# Tuning a nanobody against a bacterial VOC domain protein

The target is a bacterial protein with a VOC (vicinal oxygen chelate) domain. The site addressed here spans several β-strands and their neighbouring loops, with a mix of aromatic and acidic side chains.

Target sequence: MSETTKPNPVTPYLSVRNGIEAISFYEQAFGAEEAERYEFEGKLGHAALRINGGVIFMADEFPEHEAMTGNVAPPTLGDRTTFTISLQVDDADAWHQRAVEAGCTSIRDVTEEFFGRHGKVRDPYGHVWSLVTMKAKA

Starting nanobody: QVQLQESGGGLVQAGGSLRLSCAASGSIFNSYVMGWYRQAPGKQREFVAISLMQLIIYAGSVKGRFTISRDNAKNTVYLQMNSLEPEDTAVYYCNVRLENKDYWGQGTQVTVSA

Here is the predicted structure of the unmutated complex.
Amino acid sequence: MSETTKPNPVTPYLSVRNGIEAISFYEQAFGAEEAERYEFEGKLGHAALRINGGVIFMADEFPEHEAMTGNVAPPTLGDRTTFTISLQVDDADAWHQRAVEAGCTSIRDVTEEFFGRHGKVRDPYGHVWSLVTMKAKA
Amino acid sequence: QVQLQESGGGLVQAGGSLRLSCAASGSIFNSYVMGWYRQAPGKQREFVAISLMQLIIYAGSVKGRFTISRDNAKNTVYLQMNSLEPEDTAVYYCNVRLENKDYWGQGTQVTVSA
Repeated sequence: MSETTKPNPVTPYLSVRNGIEAISFYEQAFGAEEAERYEFEGKLGHAALRINGGVIFMADEFPEHEAMTGNVAPPTLGDRTTFTISLQVDDADAWHQRAVEAGCTSIRDVTEEFFGRHGKVRDPYGHVWSLVTMKAKA
Repeated sequence: QVQLQESGGGLVQAGGSLRLSCAASGSIFNSYVMGWYRQAPGKQREFVAISLMQLIIYAGSVKGRFTISRDNAKNTVYLQMNSLEPEDTAVYYCNVRLENKDYWGQGTQVTVSA
């Protein structure tokens, strides 16, 4: 496996609608770099995106194959999800602003927390991200 | 560089079975996408079976009759074809995707007689 496609030990696999377009969105919103892309019959069958030194996977939902995939995209669940991705970044304010400018909705503006700076967004595909800059330990 | 070589094709009567093999010259351990495609005379190449990380998809015409599988220890991809029909006659190609690049075999002929 090339270094650009090596997954984290725990790698989120996002289900979306319009996954081919979503690649461009994540490039704009989170500086994602496409490492792998496989398209199948007009849908995204698999992608690997590098974001801030980590990796996520992504594909279109295949509701007709839900028995095998175990999931569907947030719009199919009434725009709800069961998890938030916590993205550790060097400047939560800058990352939050870029995400909103790219089309995310702010759930929570960036504020100072005991652990550092934290903001939260929902992307146009329905997934939820926290953007966190942790305080350095003394 | 990976080279793929199909084998196991041939002539079979309708209702019979064949098992196609696709041996790889290099490791395919890290491939998240692999598949079998076929091309009948005068037609475009069509997918038969595709194994993605999350699911396996079969063409509707072969669902329930064909099974894709993989043996990493032998570095080989398989297509088990049961209940063959004359309409399955085609050259069958295996495909493996590595590092965002497609690799294809040269194909193996399957001919199903009535």

Residues are numbered sequentially along each chain, without an antibody numbering scheme. All structures and effects on binding described here came from computation, and none was measured. Each variant was built on the best design so far, the baseline, and compared with it.

## 1. L55A

With L55A in CDR2, the modelled interaction got stronger. Leucine had touched target F62, H65, M68 and T69, while alanine kept only F62. Binder L52 also reached F62, though M53 lost target F57. A smaller side chain may have let the loop settle more comfortably. The swap joined the baseline.

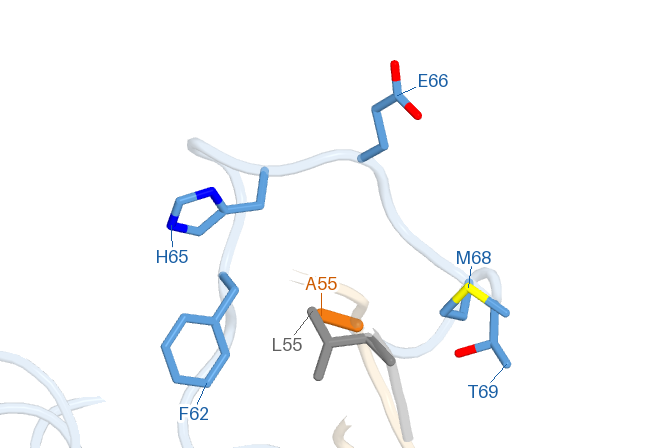
L55A near target F62, H65, M68 and T69, with the old side chain gray, the new one orange and target residues blue. Here and below, any dashes link polar atoms that lie close in one sampled model; the text follows the consensus of the predictions, so the two can differ.

## 2. R97K

The CDR3 swap R97K was expected to reduce affinity. Like arginine, lysine hydrogen-bonded to the backbone of target R37 and lay against Y38. The contacts did not explain the loss, though arginine's flat guanidinium group may suit that ring better.

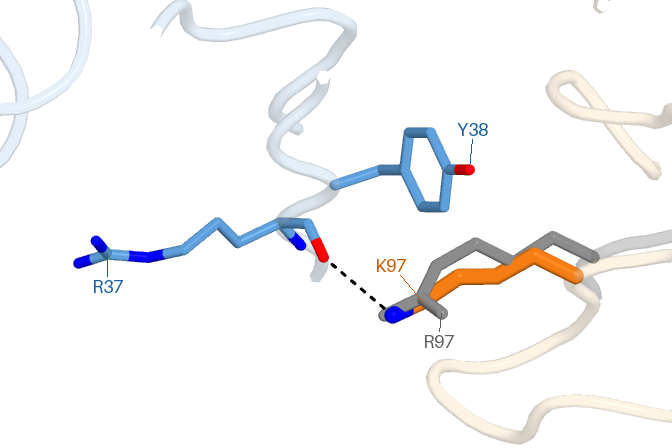
R97K beside target R37 and Y38.

## 3. Y32M and N100R

Pairing Y32M in CDR1 with N100R in CDR3 weakened the modelled interaction. Tyrosine had rested on target H46 and F57, but methionine reached only H46. Arginine traded asparagine's hydrogen bond to the target R37 backbone for bonds to A35 and E36. Either swap could have been responsible.

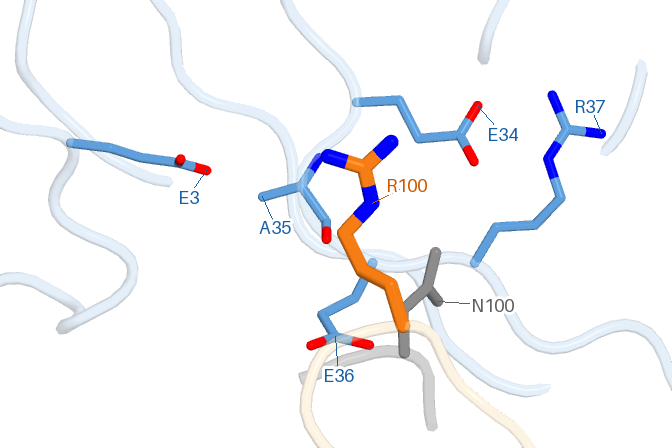
N100R near target A35, E36 and R37.

## 4. I56V and I57V

Predicted affinity fell with I56V and I57V in CDR2. Binder position 56 lost its packing against target M68 and only grazed H65. Position 57 kept target F40 and F62 but lost H65. Each valine is one carbon shorter than isoleucine, which probably left the packing looser.

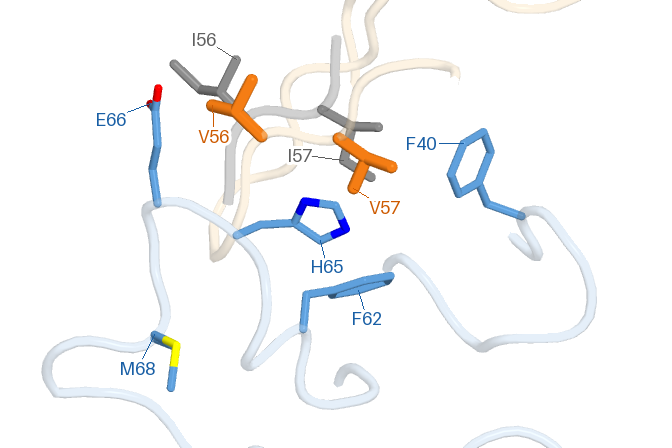
I56V and I57V among target F40, F62, H65 and M68.

## 5. Y32F and L52V

The modelled interaction got much weaker with Y32F and the CDR2 swap L52V. Phenylalanine held target H46 but not F57, while valine held Y38 and G45 but not F62. Both swaps thus gave up an aromatic partner, and their shares of the loss could not be separated.

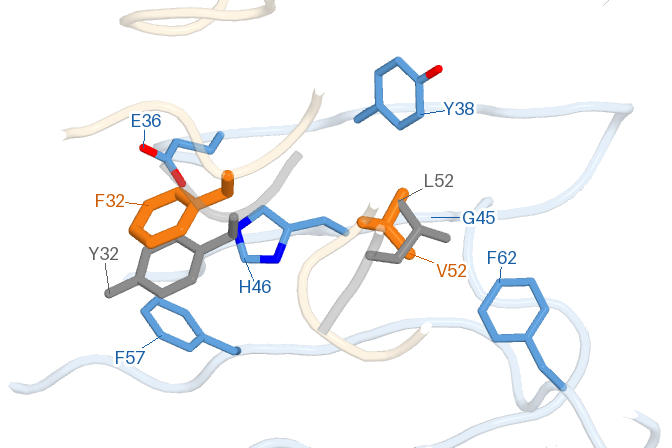
Y32F and L52V with target Y38, G45, H46, F57 and F62.

## 6. I57T

On its own, I57T was expected to reduce affinity sharply. Threonine still touched target F40 and H65, and even hydrogen-bonded to H65, but lost F62. A small polar residue was apparently a poor substitute for hydrocarbon bulk among these rings.

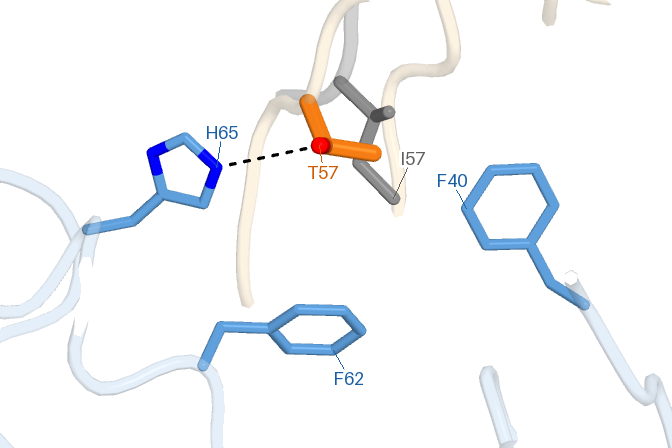
I57T beside target F40, F62 and H65.

## 7. L52I, I57V and R97V

Together, L52I, I57V and R97V made the modelled interaction far weaker. Binder I52 kept leucine's partners, but V57 lost target F62. Binder V97 stayed on target Y38 without a side chain able to hydrogen-bond to the R37 backbone. No single swap could be blamed.

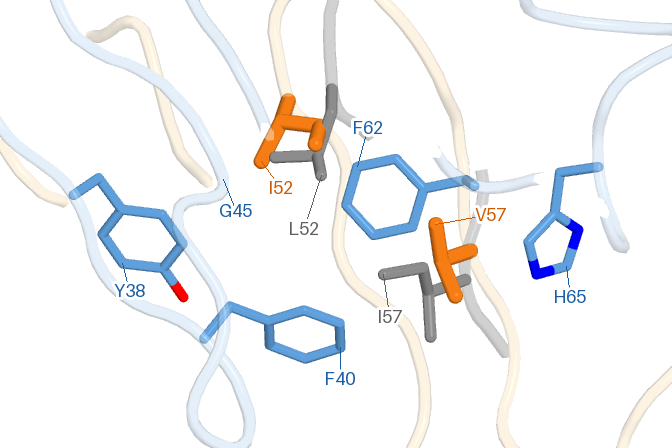
L52I and I57V near target Y38, F40, G45, F62 and H65.

## 8. Y32L, Q54M and I56V

A large drop in predicted affinity followed Y32L, Q54M and I56V. The original residues had touched target H46 and F57 from position 32, Y13, S15 and M68 from position 54, and M68 from position 56. The variant could not be placed reliably on the target, so its contacts offered no explanation.

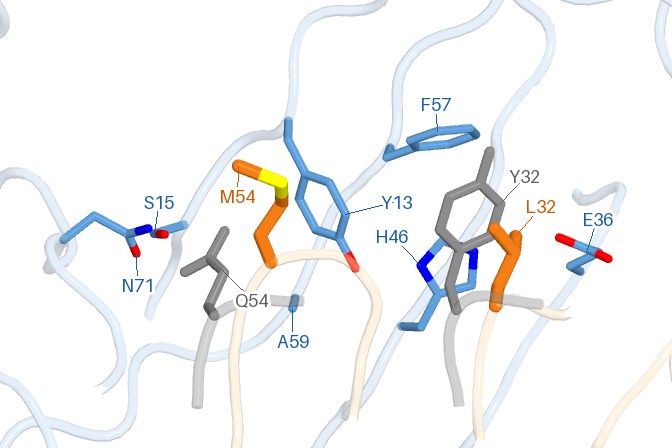
Y32L and Q54M with target Y13, S15, H46 and F57.

## 9. Y32L

Y32L alone weakened the modelled interaction. Leucine touched target H46 but missed F57, as methionine and phenylalanine had. Binder M53 picked up F57, evidently without making up the difference. The loss was smaller than in variant 8, suggesting that the other swaps had contributed there.

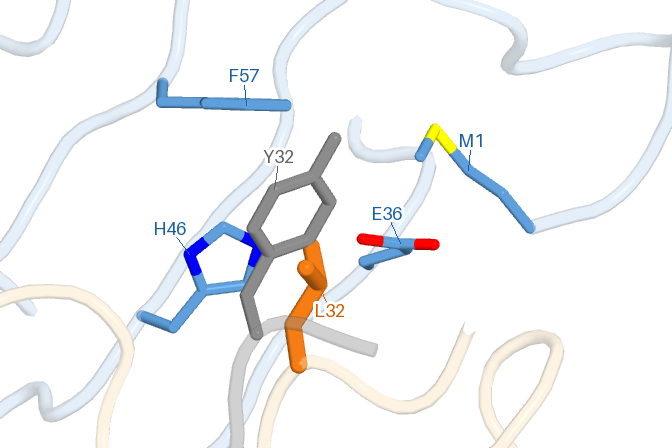
Y32L near target H46 and F57.

## 10. Y32S

Y32S was expected to reduce affinity. Serine lost target F57 and only brushed E36 and H46, and the nanobody shifted on the target. Tyrosine's full length seemed necessary to span H46 and F57.

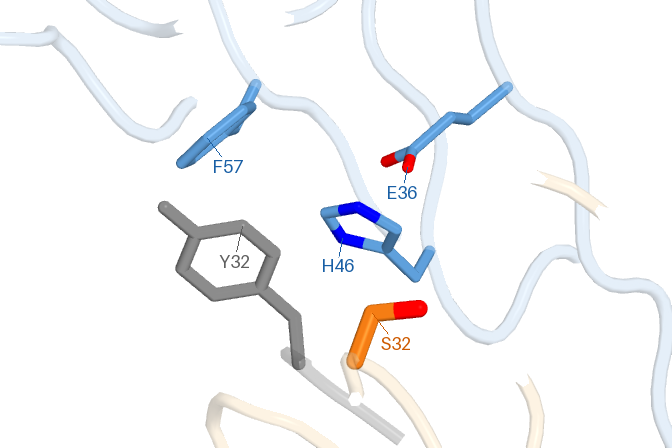
Y32S with target E36, H46 and F57.

## 11. Q54F, I56Y and N100R

The combination of Q54F, I56Y and N100R gave a weaker modelled interaction. Binder F54 lost the hydrogen bond to target S15 but touched N71, and Y56 added contacts with E66. Binder R100 formed a salt bridge with target E34 while again losing the R37 backbone bond. The added contacts did not pay off, perhaps because the bulkier residues fitted less well.

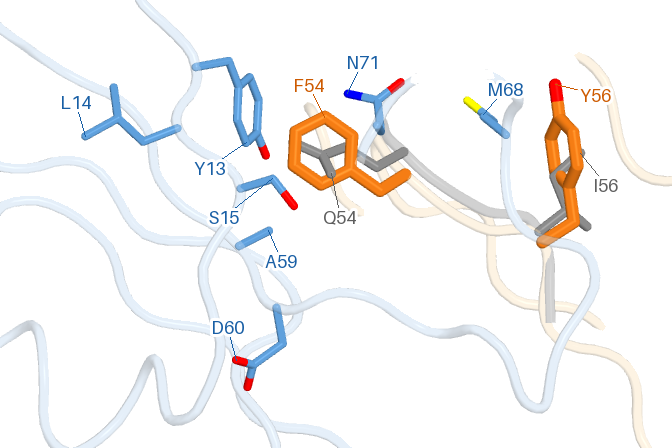
Q54F and I56Y near target Y13, S15, M68 and N71.

## 12. S31A and Q54A

With S31A in CDR1 and Q54A in CDR2, the modelled interaction got much stronger. Binder position 31 made no lasting target contact before or after. Alanine at 54 gave up target Y13 and S15, kept the backbone hydrogen bond to M68 and packed against F62, while binder I56 gained E66.

As at position 55, less bulk may have helped CDR2 nestle in, although neither swap was tried alone. Both entered the baseline.

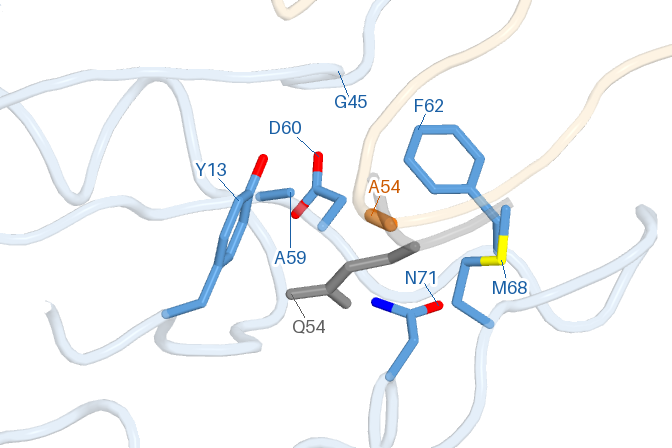
Q54A near target Y13, F62 and M68.

## 13. N100V

N100V lowered the predicted affinity. In this baseline, asparagine hydrogen-bonded to the backbone of target A35 and R37 and rested on E36. Valine merely grazed A35, and binder Y32 lost target F57. This stretch of backbone seemed to favor a compact polar partner.

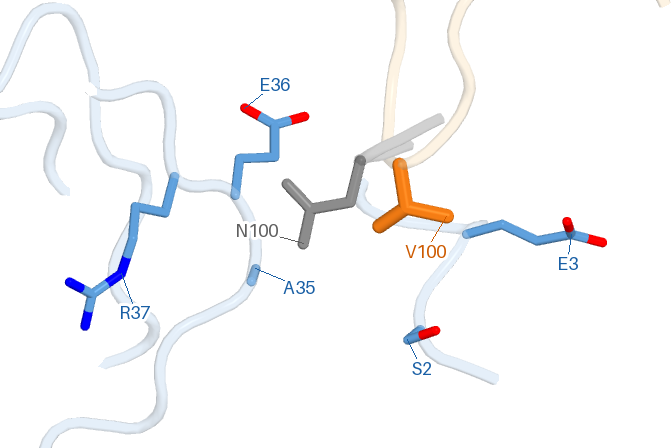
N100V beside target A35, E36 and R37.

## 14. F29A and E99D

F29A in CDR1 with E99D in CDR3 was expected to reduce affinity greatly. Binder position 29 had no stable target contact in either form. Glutamate at 99 had only brushed target E36, whereas aspartate made a backbone hydrogen bond with it and brought two negative charges close. Repulsion was one possible cause, and losing a phenylalanine that supported CDR1 was another.

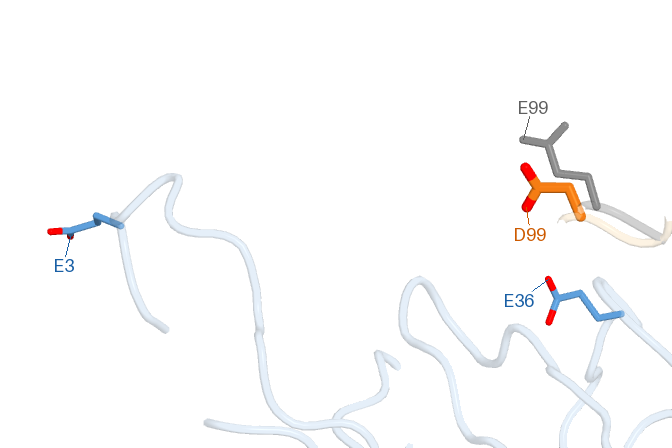
E99D near target E3 and E36.

## 15. R97F and E99D

R97F with E99D left the modelled interaction essentially unchanged. Phenylalanine lost the hydrogen bond to the target R37 backbone but packed against R37 and Y38, so a flat ring may have stood in for arginine. Binder D99 again sat near target E36. This pointed toward F29A as the problem in variant 14, unless R97F was offsetting a cost of E99D. Neither swap was kept.

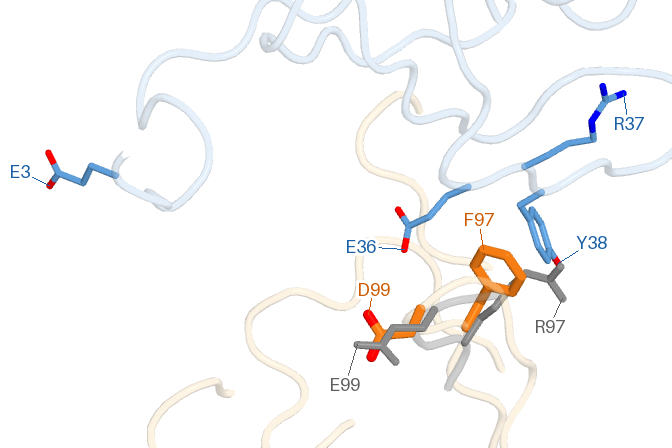
R97F and E99D with target E36, R37 and Y38.

## 16. M34V, Y58R and E99Y

The trio M34V, Y58R and E99Y was expected to enhance affinity. Position 34 in CDR1 had no persistent target contact either way. In CDR2, Y58 had hardly reached target E66, but arginine formed a salt bridge with it. Binder Y99 packed against target E3 and removed a negative charge near E36, though N100 lost its bond to target A35.

Better charge matching was a plausible reason, but no swap was isolated. All three were kept.

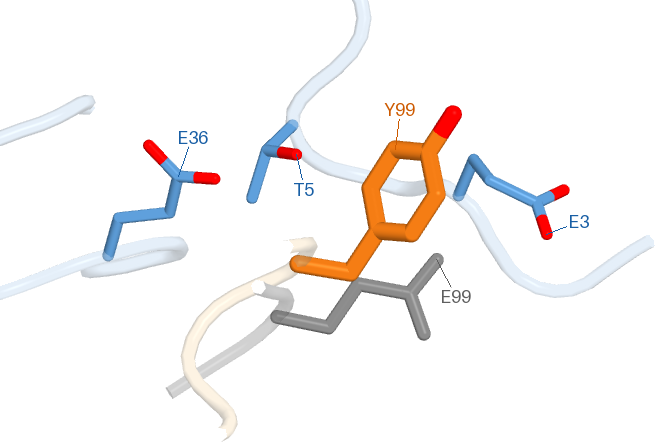
E99Y near target E3, T5 and E36.

## The resulting design

Variant 16 was the best overall, carrying S31A, M34V, Q54A, L55A, Y58R and E99Y. Its interface was predicted with confidence, and its modelled interaction was much stronger than the starting nanobody's.

Final sequence: QVQLQESGGGLVQAGGSLRLSCAASGSIFNAYVVGWYRQAPGKQREFVAISLMAAIIRAGSVKGRFTISRDNAKNTVYLQMNSLEPEDTAVYYCNVRLYNKDYWGQGTQVTVSA

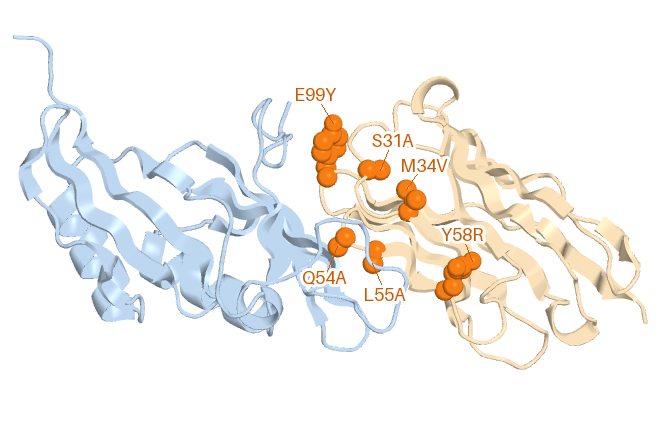
The final complex, with the target pale blue, the binder pale orange and side chains that differ from the start as orange spheres.

## What this target wants

The predictions favored hydrophobic cover for the target's aromatic residues. Binder V33, F47, I50, L52 and I57 together covered target Y38, F40 and F62, while M53 met Y13 and F57. Tyrosine at binder position 32 spanned target H46 and F57, and no replacement matched it.

Beside the target loop carrying F62 and M68, the models preferred alanine at binder positions 54 and 55, followed by isoleucines at 56 and 57. In CDR3, they favored N100 for hydrogen bonding to the target backbone, and a long, flat side chain such as arginine at 97. Arginine at 58 and tyrosine at 99 appeared to suit the target's glutamates, though they were only tried together.

The predictions argued against bulk at binder positions 54 and 55, shorter or polar residues at 57, and replacing Y32 or N100. More tentatively, they favored keeping L52 and F29, even though F29 had no lasting contact with the target.